# Tuning an antibody Fv against a nitrile hydratase beta subunit domain-containing protein

The target was a nitrile hydratase beta subunit domain-containing protein: MSFAPGDAIVTSTANPSGHNRLPRYLRGKPGVVIARRGAFPLADLRARGEQPSPEMLYTVRFDARELWGRDAEPNATVQADLWESYLVAR

The starting Fv, with VH and VL each numbered sequentially: VH: QVQLVQSGAEVKKPGSSVKVSCKASGGTFTDYAYSWVRQAPGQGLEYLGWIDPLHSVPKYNEKFKGRVTITADKSTSTAYMELSSLRSEDTAVYYCARLDIYSDDGTYTSYWGQGTMVTVSS VL: DVVMTQSPLSLPVTLGQPASISCRSSQSLLDDDGDTFLYWFQQRPGQSPRRLIYKVSNRDSGVPDRFSGSGSGTDFTLKISRVEAEDVGVYYCMQELHMSYTFGQGTKLEIK

Co-folded model of the target and the binder:
Amino acid sequence: MSFAPGDAIVTSTANPSGHNRLPRYLRGKPGVVIARRGAFPLADLRARGEQPSPEMLYTVRFDARELWGRDAEPNATVQADLWESYLVAR
Amino acid sequence: QVQLVQSGAEVKKPGSSVKVSCKASGGTFTDYAYSWVRQAPGQGLEYLGWIDPLHSVPKYNEKFKGRVTITADKSTSTAYMELSSLRSEDTAVYYCARLDIYSDDGTYTSYWGQGTMVTVSS
Amino acid sequence: DVVMTQSPLSLPVTLGQPASISCRSSQSLLDDDGDTFLYWFQQRPGQSPRRLIYKVSNRDSGVPDRFSGSGSGTDFTLKISRVEAEDVGVYYCMQELHMSYTFGQGTKLEIK
Repeated sequence: MSFAPGDAIVTSTANPSGHNRLPRYLRGKPGVVIARRGAFPLADLRARGEQPSPEMLYTVRFDARELWGRDAEPNATVQADLWESYLVAR
Repeated sequence: QVQLVQSGAEVKKPGSSVKVSCKASGGTFTDYAYSWVRQAPGQGLEYLGWIDPLHSVPKYNEKFKGRVTITADKSTSTAYMELSSLRSEDTAVYYCARLDIYSDDGTYTSYWGQGTMVTVSS
Repeated sequence: DVVMTQSPLSLPVTLGQPASISCRSSQSLLDDDGDTFLYWFQQRPGQSPRRLIYKVSNRDSGVPDRFSGSGSGTDFTLKISRVEAEDVGVYYCMQELHMSYTFGQGTKLEIK
């Protein structure tokens, strides 16, 4: 699945038994792609000495209220670089 | 073997700051969040905040708004908690902990540092 | 803020007998995904805390099966089916709704 800046996404809710570069506070959260970073190998497979196929990495912006609820500062955002497999079109 | 080793005890004056370190070993540092919890003498546990070192995203307990700063240094696998404008009620043992419920190896457990006693007295 | 209230605060128990600790939250701990973010921790005298139970009823690795957790919504229970000497310590419930933790006041378990 390919995304472009401005695309609305929802992050995966999957809870895999292995390594996951998608922490719980970022799971199942609506966000907007703001940049395409390029294709990179998944860090987990590289750390184990494997040579995985590169996967597209995106910078995604989240409203802080979507992450922390109504206690978040108004208009605050959080950005994270997330691999394509963690993103679902909204 | 995962291990969290904290910096040594500190004695501080009111109004000053303290920065406690928590060096992680035995795992991939950026895979986990690191939480800070304190315990005043004879009292219960109190949460201060956590950090996601991969994305450099902290989350703080609003009770400590403006006084707590949590950071991480990937190159040394070390998390830090700094508490400013210290008061006598900040006297406590400060713990770092890894409390994630997701695991690369199927092991679900918490890991805690040994604690750092911070004493605030005039 | 979510307030966590434990009872009892002091729990003397005879060795080999069951123990039960109650924890109530000021609001439901069920999130939109159907998970309930209630945890139990044990702190033995002079030691750092350790987690026993995550998400209501799941034991952490290495936690004996005499420990069990149950409950839903706002009302939760930690049970020890047969108390052993090493179970002496303070037990805390904790919530993690909205990525912000709150602990109960603790229950001190002692052998009488």

None of these antibodies was made or assayed, so every structure and binding effect is a prediction.

## Round 1: Valine in place of VL Phe37

The first substitution put valine in place of VL Phe37, a CDR-L1 residue whose ring rested against target Arg24. Under this change, predicted binding was essentially unaffected.

The antibody shifted its pose, and the shorter valine found no lasting contact with the target. The ring's contact with the arginine was apparently dispensable. The starting design remained the baseline.

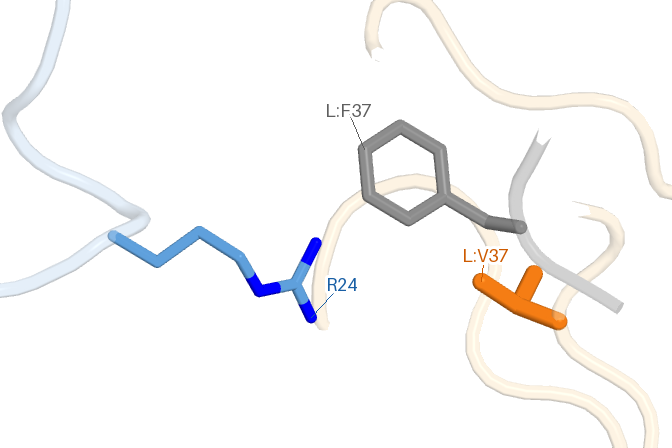
Valine (orange) in place of VL Phe37 (gray), with target Arg24 in blue. Each close-up shows one of several predicted models, with close polar atoms joined by dashes; the text counts only contacts that most of the models share.

## Round 2: Proline in place of VH Gly106

VH Gly106, in CDR-H3, had no consistent contact with the target. Relative to the baseline, proline in its place greatly strengthened the predicted association, and the substitution was carried forward.

The proline made no stable contact either, but the pose changed. VH Ile101 now packed against target Pro23 and formed a backbone-to-backbone hydrogen bond with target Arg24. Some contacts disappeared, including a hydrogen bond from VH Asp104 to target His19, and VH Glu62 came near the like-charged target Glu73. Glycine allows a backbone great freedom and proline very little, so the gain plausibly came from holding CDR-H3 in a shape that suited the target.

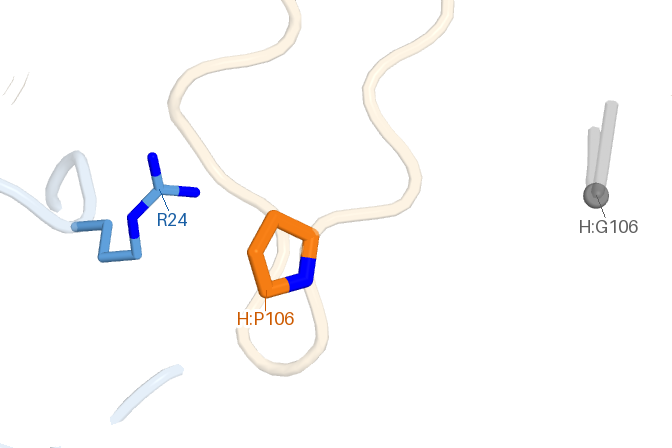
Proline in place of VH Gly106 near target Arg24, with the old binder laid onto the new pose.

## Round 3: Asparagine in place of VH Asp104

In the new baseline, VH Asp104 of CDR-H3 formed a salt bridge with target Arg27. Asparagine, similar in shape but uncharged, likely made the antibody neither a tighter nor a looser binder, according to the prediction.

The asparagine only grazed target Asn15, Arg24 and Arg27. Meanwhile, VH Tyr102 gained packing against target Asn20, and VL Met99 left target Tyr25. Either the salt bridge was worth little or the rearrangement made up for it. The aspartate stayed.

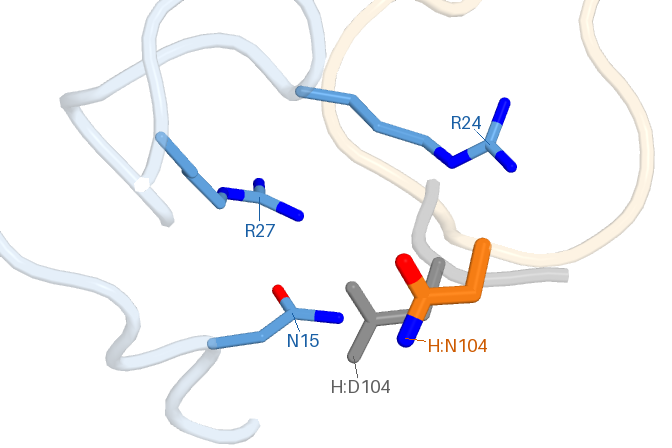
Asparagine in place of VH Asp104, with target Asn15, Arg24 and Arg27.

## Round 4: Glutamine in place of VL Glu96

This round put glutamine in place of VL Glu96, the CDR-L3 residue that formed a salt bridge with target Arg24. Under this substitution, computed binding was far worse, and the baseline stood.

The neutral amide had no lasting partner on the target. VH Asp104 took up a salt bridge with target Arg24, but VL His98 and VL Met99 lost their packing against target Trp68 and Tyr25, respectively. The glutamate's charge probably both held the arginine and kept CDR-L3 seated.

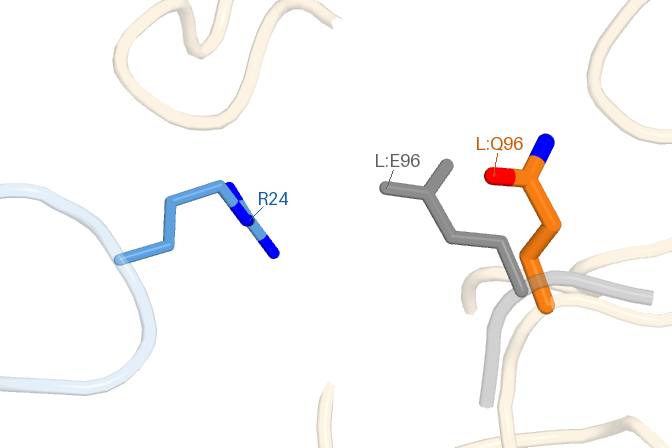
Glutamine in place of VL Glu96, with target Arg24.

## Round 5: Phenylalanine in place of VH Leu54

VH Leu54, in CDR-H2, lay against target Trp83. Relative to the baseline, phenylalanine in its place strengthened the modelled association.

The ring kept the tryptophan contact and also reached target Arg21, while neighbouring VH His55 regained packing against target Ala80. A flat aromatic face suits both an indole ring and an arginine side chain, which may explain its advantage over leucine. The baseline now carried VH Phe54 along with VH Pro106.

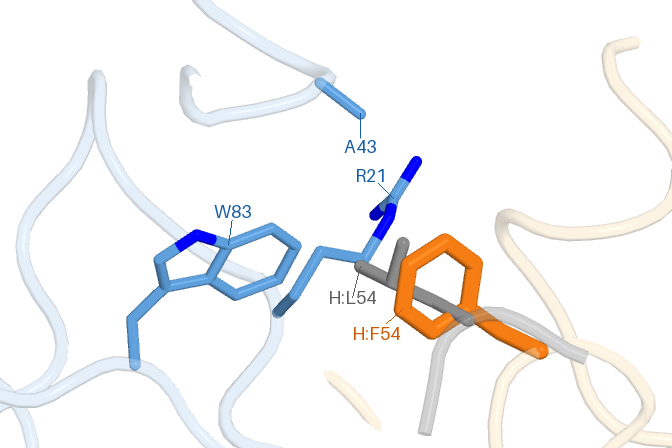
Phenylalanine in place of VH Leu54, with target Arg21, Ala43 and Trp83.

## Round 6: Isoleucine in place of VH Asp52

VH Asp52, also in CDR-H2, both hydrogen-bonded to target Tyr25 and packed against it. Isoleucine in its place was predicted to make the antibody a far looser binder than the baseline, and it was dropped.

The variant could not be placed on the target with confidence, so its contacts were unknown. A branched hydrocarbon cannot accept a hydrogen bond from tyrosine, and losing that link was one plausible cause.

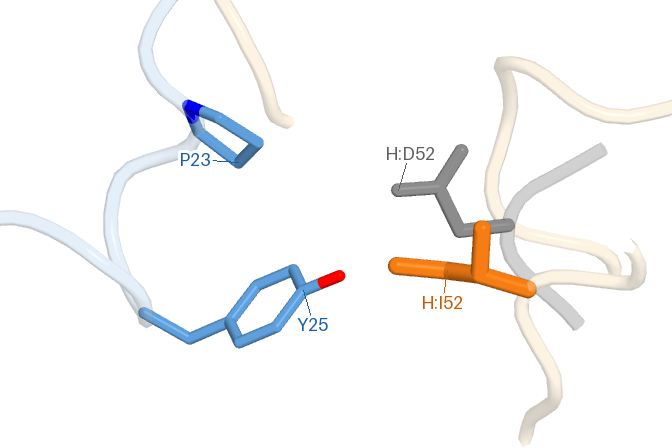
Isoleucine in place of VH Asp52, with target Pro23 and Tyr25.

## Round 7: Tyrosine in place of VL Phe37

In the baseline pose, VL Phe37 only brushed target Arg24. With tyrosine in its place, predicted binding was about the same.

The tyrosine packed against the arginine and hydrogen-bonded to it, perhaps merely replacing a bond that water would otherwise supply. Together with the valine result, this suggested that contact from this position mattered little. The baseline kept its phenylalanine.

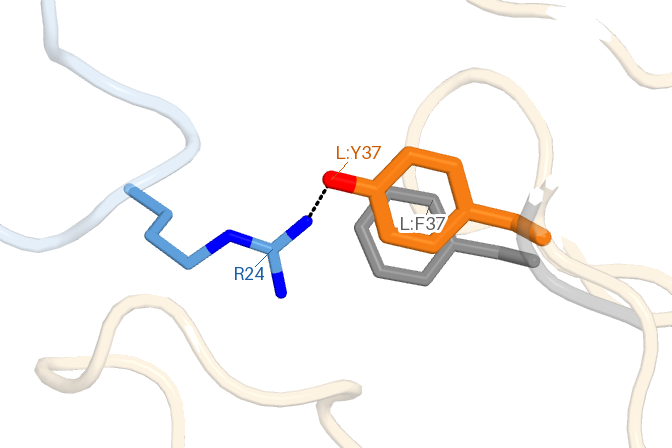
Tyrosine in place of VL Phe37, with target Arg24.

## Round 8: Tyrosine in place of VH Val57

VH Val57 of CDR-H2 nestled against target Tyr25 and Val78. Relative to the baseline, tyrosine here sharply weakened the computed association, so the valine stayed.

The tyrosine kept both contacts and added packing and a hydrogen bond with target Trp68. Elsewhere, however, VL Asp1 lost its backbone hydrogen bond to target Asp71, and VL Met99 came off target Tyr25. The larger ring may have crowded the aromatic patch shared by VH and VL, costing more than its new contacts returned.

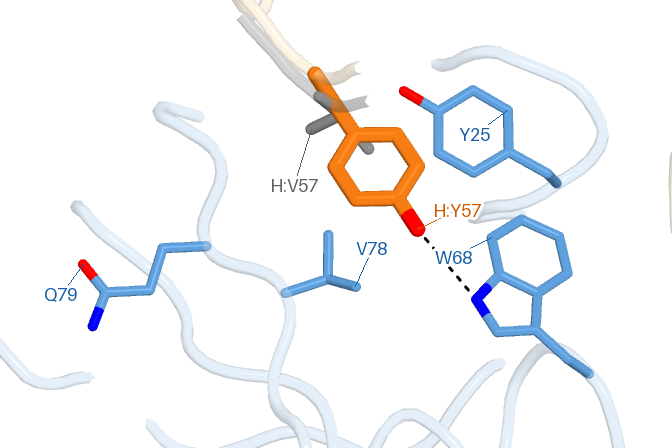
Tyrosine in place of VH Val57, with target Tyr25, Trp68, Val78 and Gln79.

## Round 9: Phenylalanine in place of VH Tyr102

VH Tyr102 of CDR-H3 lay along the target loop of Asn20, Arg21, Leu22 and Pro23, and made backbone hydrogen bonds to target Asn15 and Arg27. In the prediction, phenylalanine in its place likely made the antibody a much looser binder than the baseline.

The new ring packed against target Pro23 and Tyr25 only. The backbone bonds were gone, as was the salt bridge from VH Asp104 to target Arg27. Since only a hydroxyl had been removed, that group probably helped seat the ring and the surrounding backbone. Tyrosine was retained.

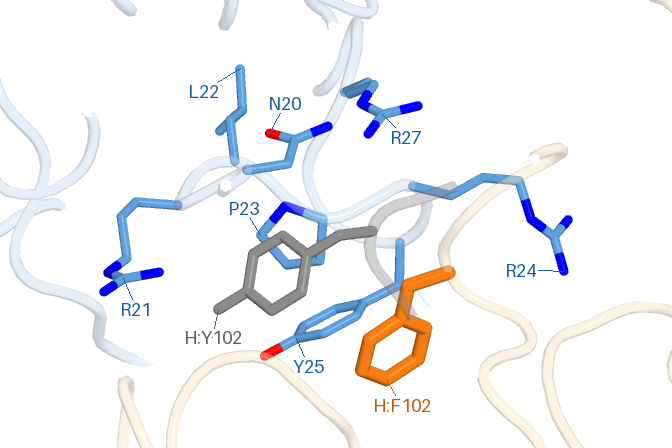
Phenylalanine in place of VH Tyr102, with target Asn20 through Tyr25 and Arg27.

## Round 10: Methionine in place of VH Lys59

VH Lys59, in CDR-H2, leaned on target Trp68. With methionine in its place, modelled binding was worse, and the baseline did not change.

Methionine still touched the tryptophan, but VL Met99 lost its packing against both target Tyr25 and Trp68. Lysine can offer an aromatic ring a positive charge as well as a hydrocarbon chain. Losing that attraction, or disturbing the VL packing, could have accounted for the drop.

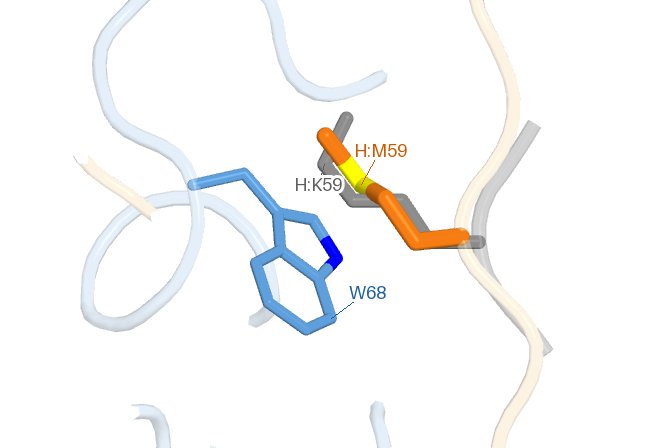
Methionine in place of VH Lys59, with target Trp68.

## Round 11: Tryptophan in place of VH Tyr102

Here the larger tryptophan replaced VH Tyr102, which ran along target Asn20 through Pro23. Relative to the baseline, this greatly weakened the predicted association and was not kept.

Tryptophan held on to target Pro23 alone, and adjacent VH Ile101 lost its backbone hydrogen bond with target Arg24. With both a smaller and a larger aromatic faring poorly, the site appeared to need tyrosine's particular shape and polar tip.

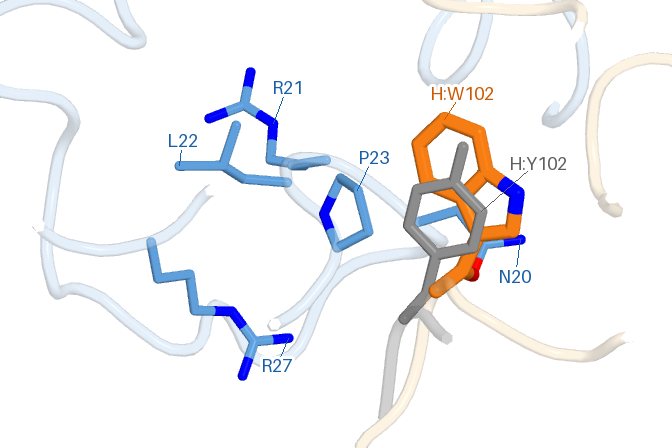
Tryptophan in place of VH Tyr102, with target Asn20 through Pro23 and Arg27.

## Round 12: Aspartate in place of VH Ser103

VH Ser103 of CDR-H3 made only glancing contact with target Asn15, Arg24 and Arg27. Aspartate in its place was computed to give a far looser binder than the baseline, so serine stayed.

The aspartate skimmed the same residues without forming a salt bridge to either arginine, while VH Asp104 lost its bridge to target Arg27. That loss alone was a poor explanation, given round 3. Burying an unpaired charge, or placing it beside another acid, may have unsettled the loop.

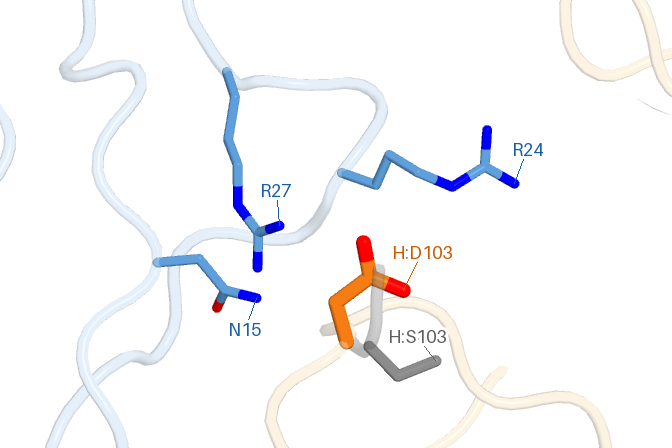
Aspartate in place of VH Ser103, with target Asn15, Arg24 and Arg27.

## Round 13: Glycine in place of VH Ile101

VH Ile101 of CDR-H3 packed against target Pro23 and shared a backbone hydrogen bond with target Arg24. Under the glycine substitution, predicted binding was much worse, and the baseline was kept.

Glycine held neither contact. Next door, VH Tyr102 lost its packing against target Leu22 and its backbone bond to target Arg27. The isoleucine side chain likely did double duty, covering the target's proline and steadying this stretch of CDR-H3.

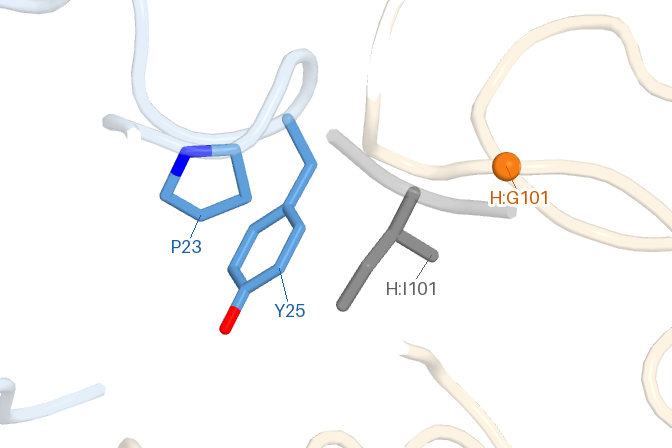
Glycine in place of VH Ile101, with target Pro23 and Tyr25.

## Round 14: Tyrosine in place of VH Asp52

This substitution put tyrosine in place of VH Asp52, the hydrogen-bonding and packing partner of target Tyr25. Relative to the baseline, it severely weakened the modelled association and was set aside.

As with isoleucine, no reliable binding arrangement emerged to explain the result. Tyrosine can form hydrogen bonds, but at the end of a long, bulky side chain. Both results were consistent with a need for a short polar residue here.

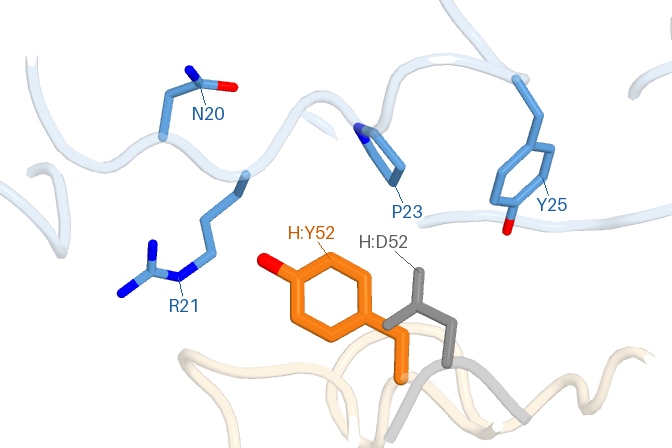
Tyrosine in place of VH Asp52, with target Asn20, Arg21, Pro23 and Tyr25.

## Round 15: Tyrosine in place of VL Glu96

Tyrosine was also tried in place of VL Glu96, the salt-bridge partner of target Arg24. By prediction, it likely made the antibody a far looser binder than the baseline, and glutamate stayed.

The ring never settled against the target. Target Arg24 instead paired with VL Asp31 and touched VH Pro106, while VL His98 lost target Trp68. As in round 4, another acid engaged the arginine without rescuing the design, suggesting that the location of the negative charge mattered.

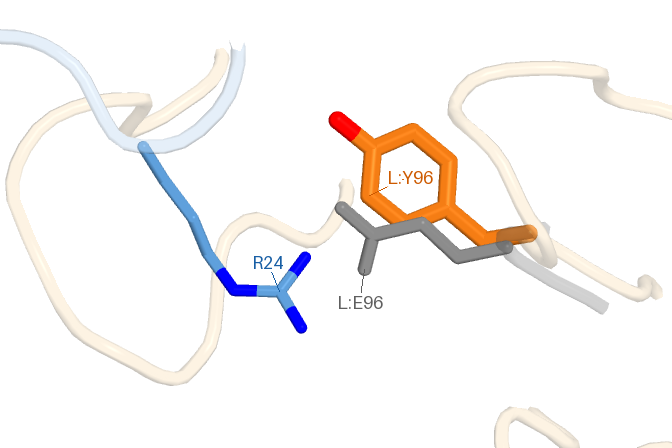
Tyrosine in place of VL Glu96, with target Arg24.

## Round 16: Glutamine in place of VH Pro106

VH Pro106 made only faint contact with target Arg24 in the baseline. With glutamine in its place, computed binding was far worse, so proline was retained.

The glutamine had no consistent target contact, and the pose moved. VH Ile101 lost the contacts with target Pro23 and Arg24 that had appeared in round 2, and VH Tyr102 slipped off target Arg21. This supported the idea that proline worked by shaping the loop for its neighbours.

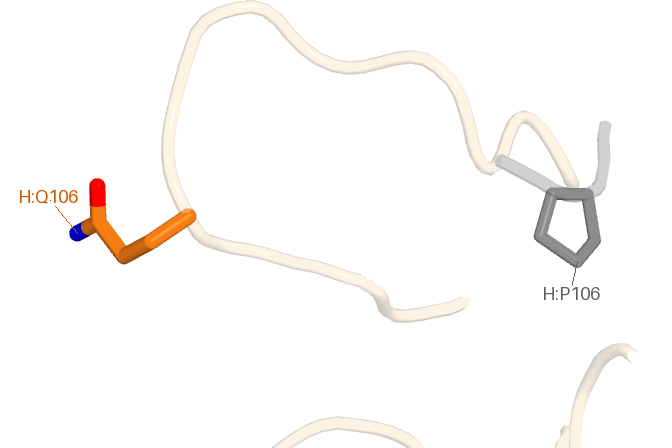
Glutamine in place of VH Pro106, with the old binder laid onto the new pose and no target residue close enough to draw.

## Round 17: Glycine in place of VH Ser103

This round put glycine in place of VH Ser103, which lightly touched target Asn15, Arg24 and Arg27. Relative to the baseline, it weakened the predicted association and was not adopted.

Glycine made no lasting contact, and VH Asp104 lost both its hydrogen bond to target Asn15 and its salt bridge to target Arg27. Serine may have suited the loop by being less flexible than glycine while avoiding aspartate's charge.

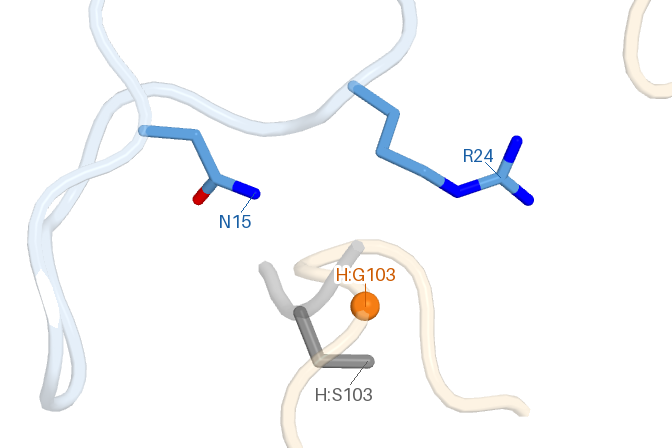
Glycine in place of VH Ser103, with target Asn15 and Arg24.

## What this target wants from a binder

The best design was the baseline set in round 5, with proline in place of VH Gly106 and phenylalanine in place of VH Leu54. It was predicted to bind far better than the starting Fv, and its interface was modelled with confidence.

Its sequence was: VH: QVQLVQSGAEVKKPGSSVKVSCKASGGTFTDYAYSWVRQAPGQGLEYLGWIDPFHSVPKYNEKFKGRVTITADKSTSTAYMELSSLRSEDTAVYYCARLDIYSDDPTYTSYWGQGTMVTVSS VL: DVVMTQSPLSLPVTLGQPASISCRSSQSLLDDDGDTFLYWFQQRPGQSPRRLIYKVSNRDSGVPDRFSGSGSGTDFTLKISRVEAEDVGVYYCMQELHMSYTFGQGTKLEIK

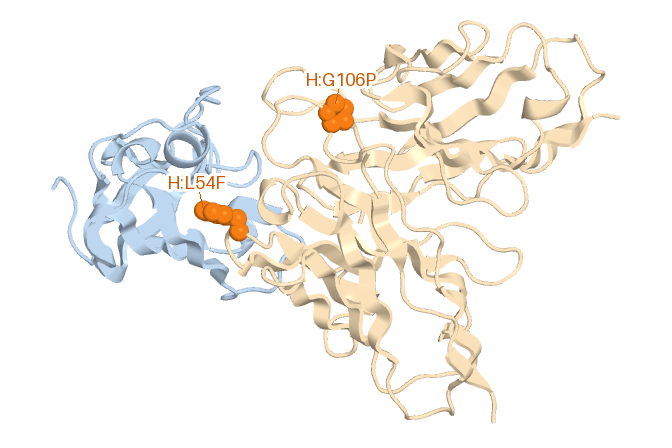
The whole final complex, with the target in pale blue, the binder in pale orange and the side chains that differ from the start as orange spheres.

Above all, the predictions favored a CDR-H3 shaped to follow the target loop from Asn20 to Arg24. That meant a hydrophobic side chain at VH Ile101, tyrosine specifically at VH 102, a small neutral serine at VH 103, and proline at VH 106, apparently to brace the loop. They also favored a negative charge at VL Glu96 to meet target Arg24.

In CDR-H2, they favored the short, polar VH Asp52 against target Tyr25, an aromatic VH Phe54 against target Arg21 and Trp83, a compact VH Val57, and lysine over methionine at VH 59 beside target Trp68. VH Trp50, VL His98 and VL Met99 also covered the target's Tyr25 and Trp68 patch, though they were never varied.

The predictions argued against bulk at VH 52 or VH 57, other aromatics at VH 102, aspartate at VH 103, glycine at VH 101, 103 or 106, and removing the charge at VL 96. VL 37 and VH 104 tolerated the substitutions tried. On this target, an added contact was no guarantee of better predicted binding, especially when it displaced contacts elsewhere.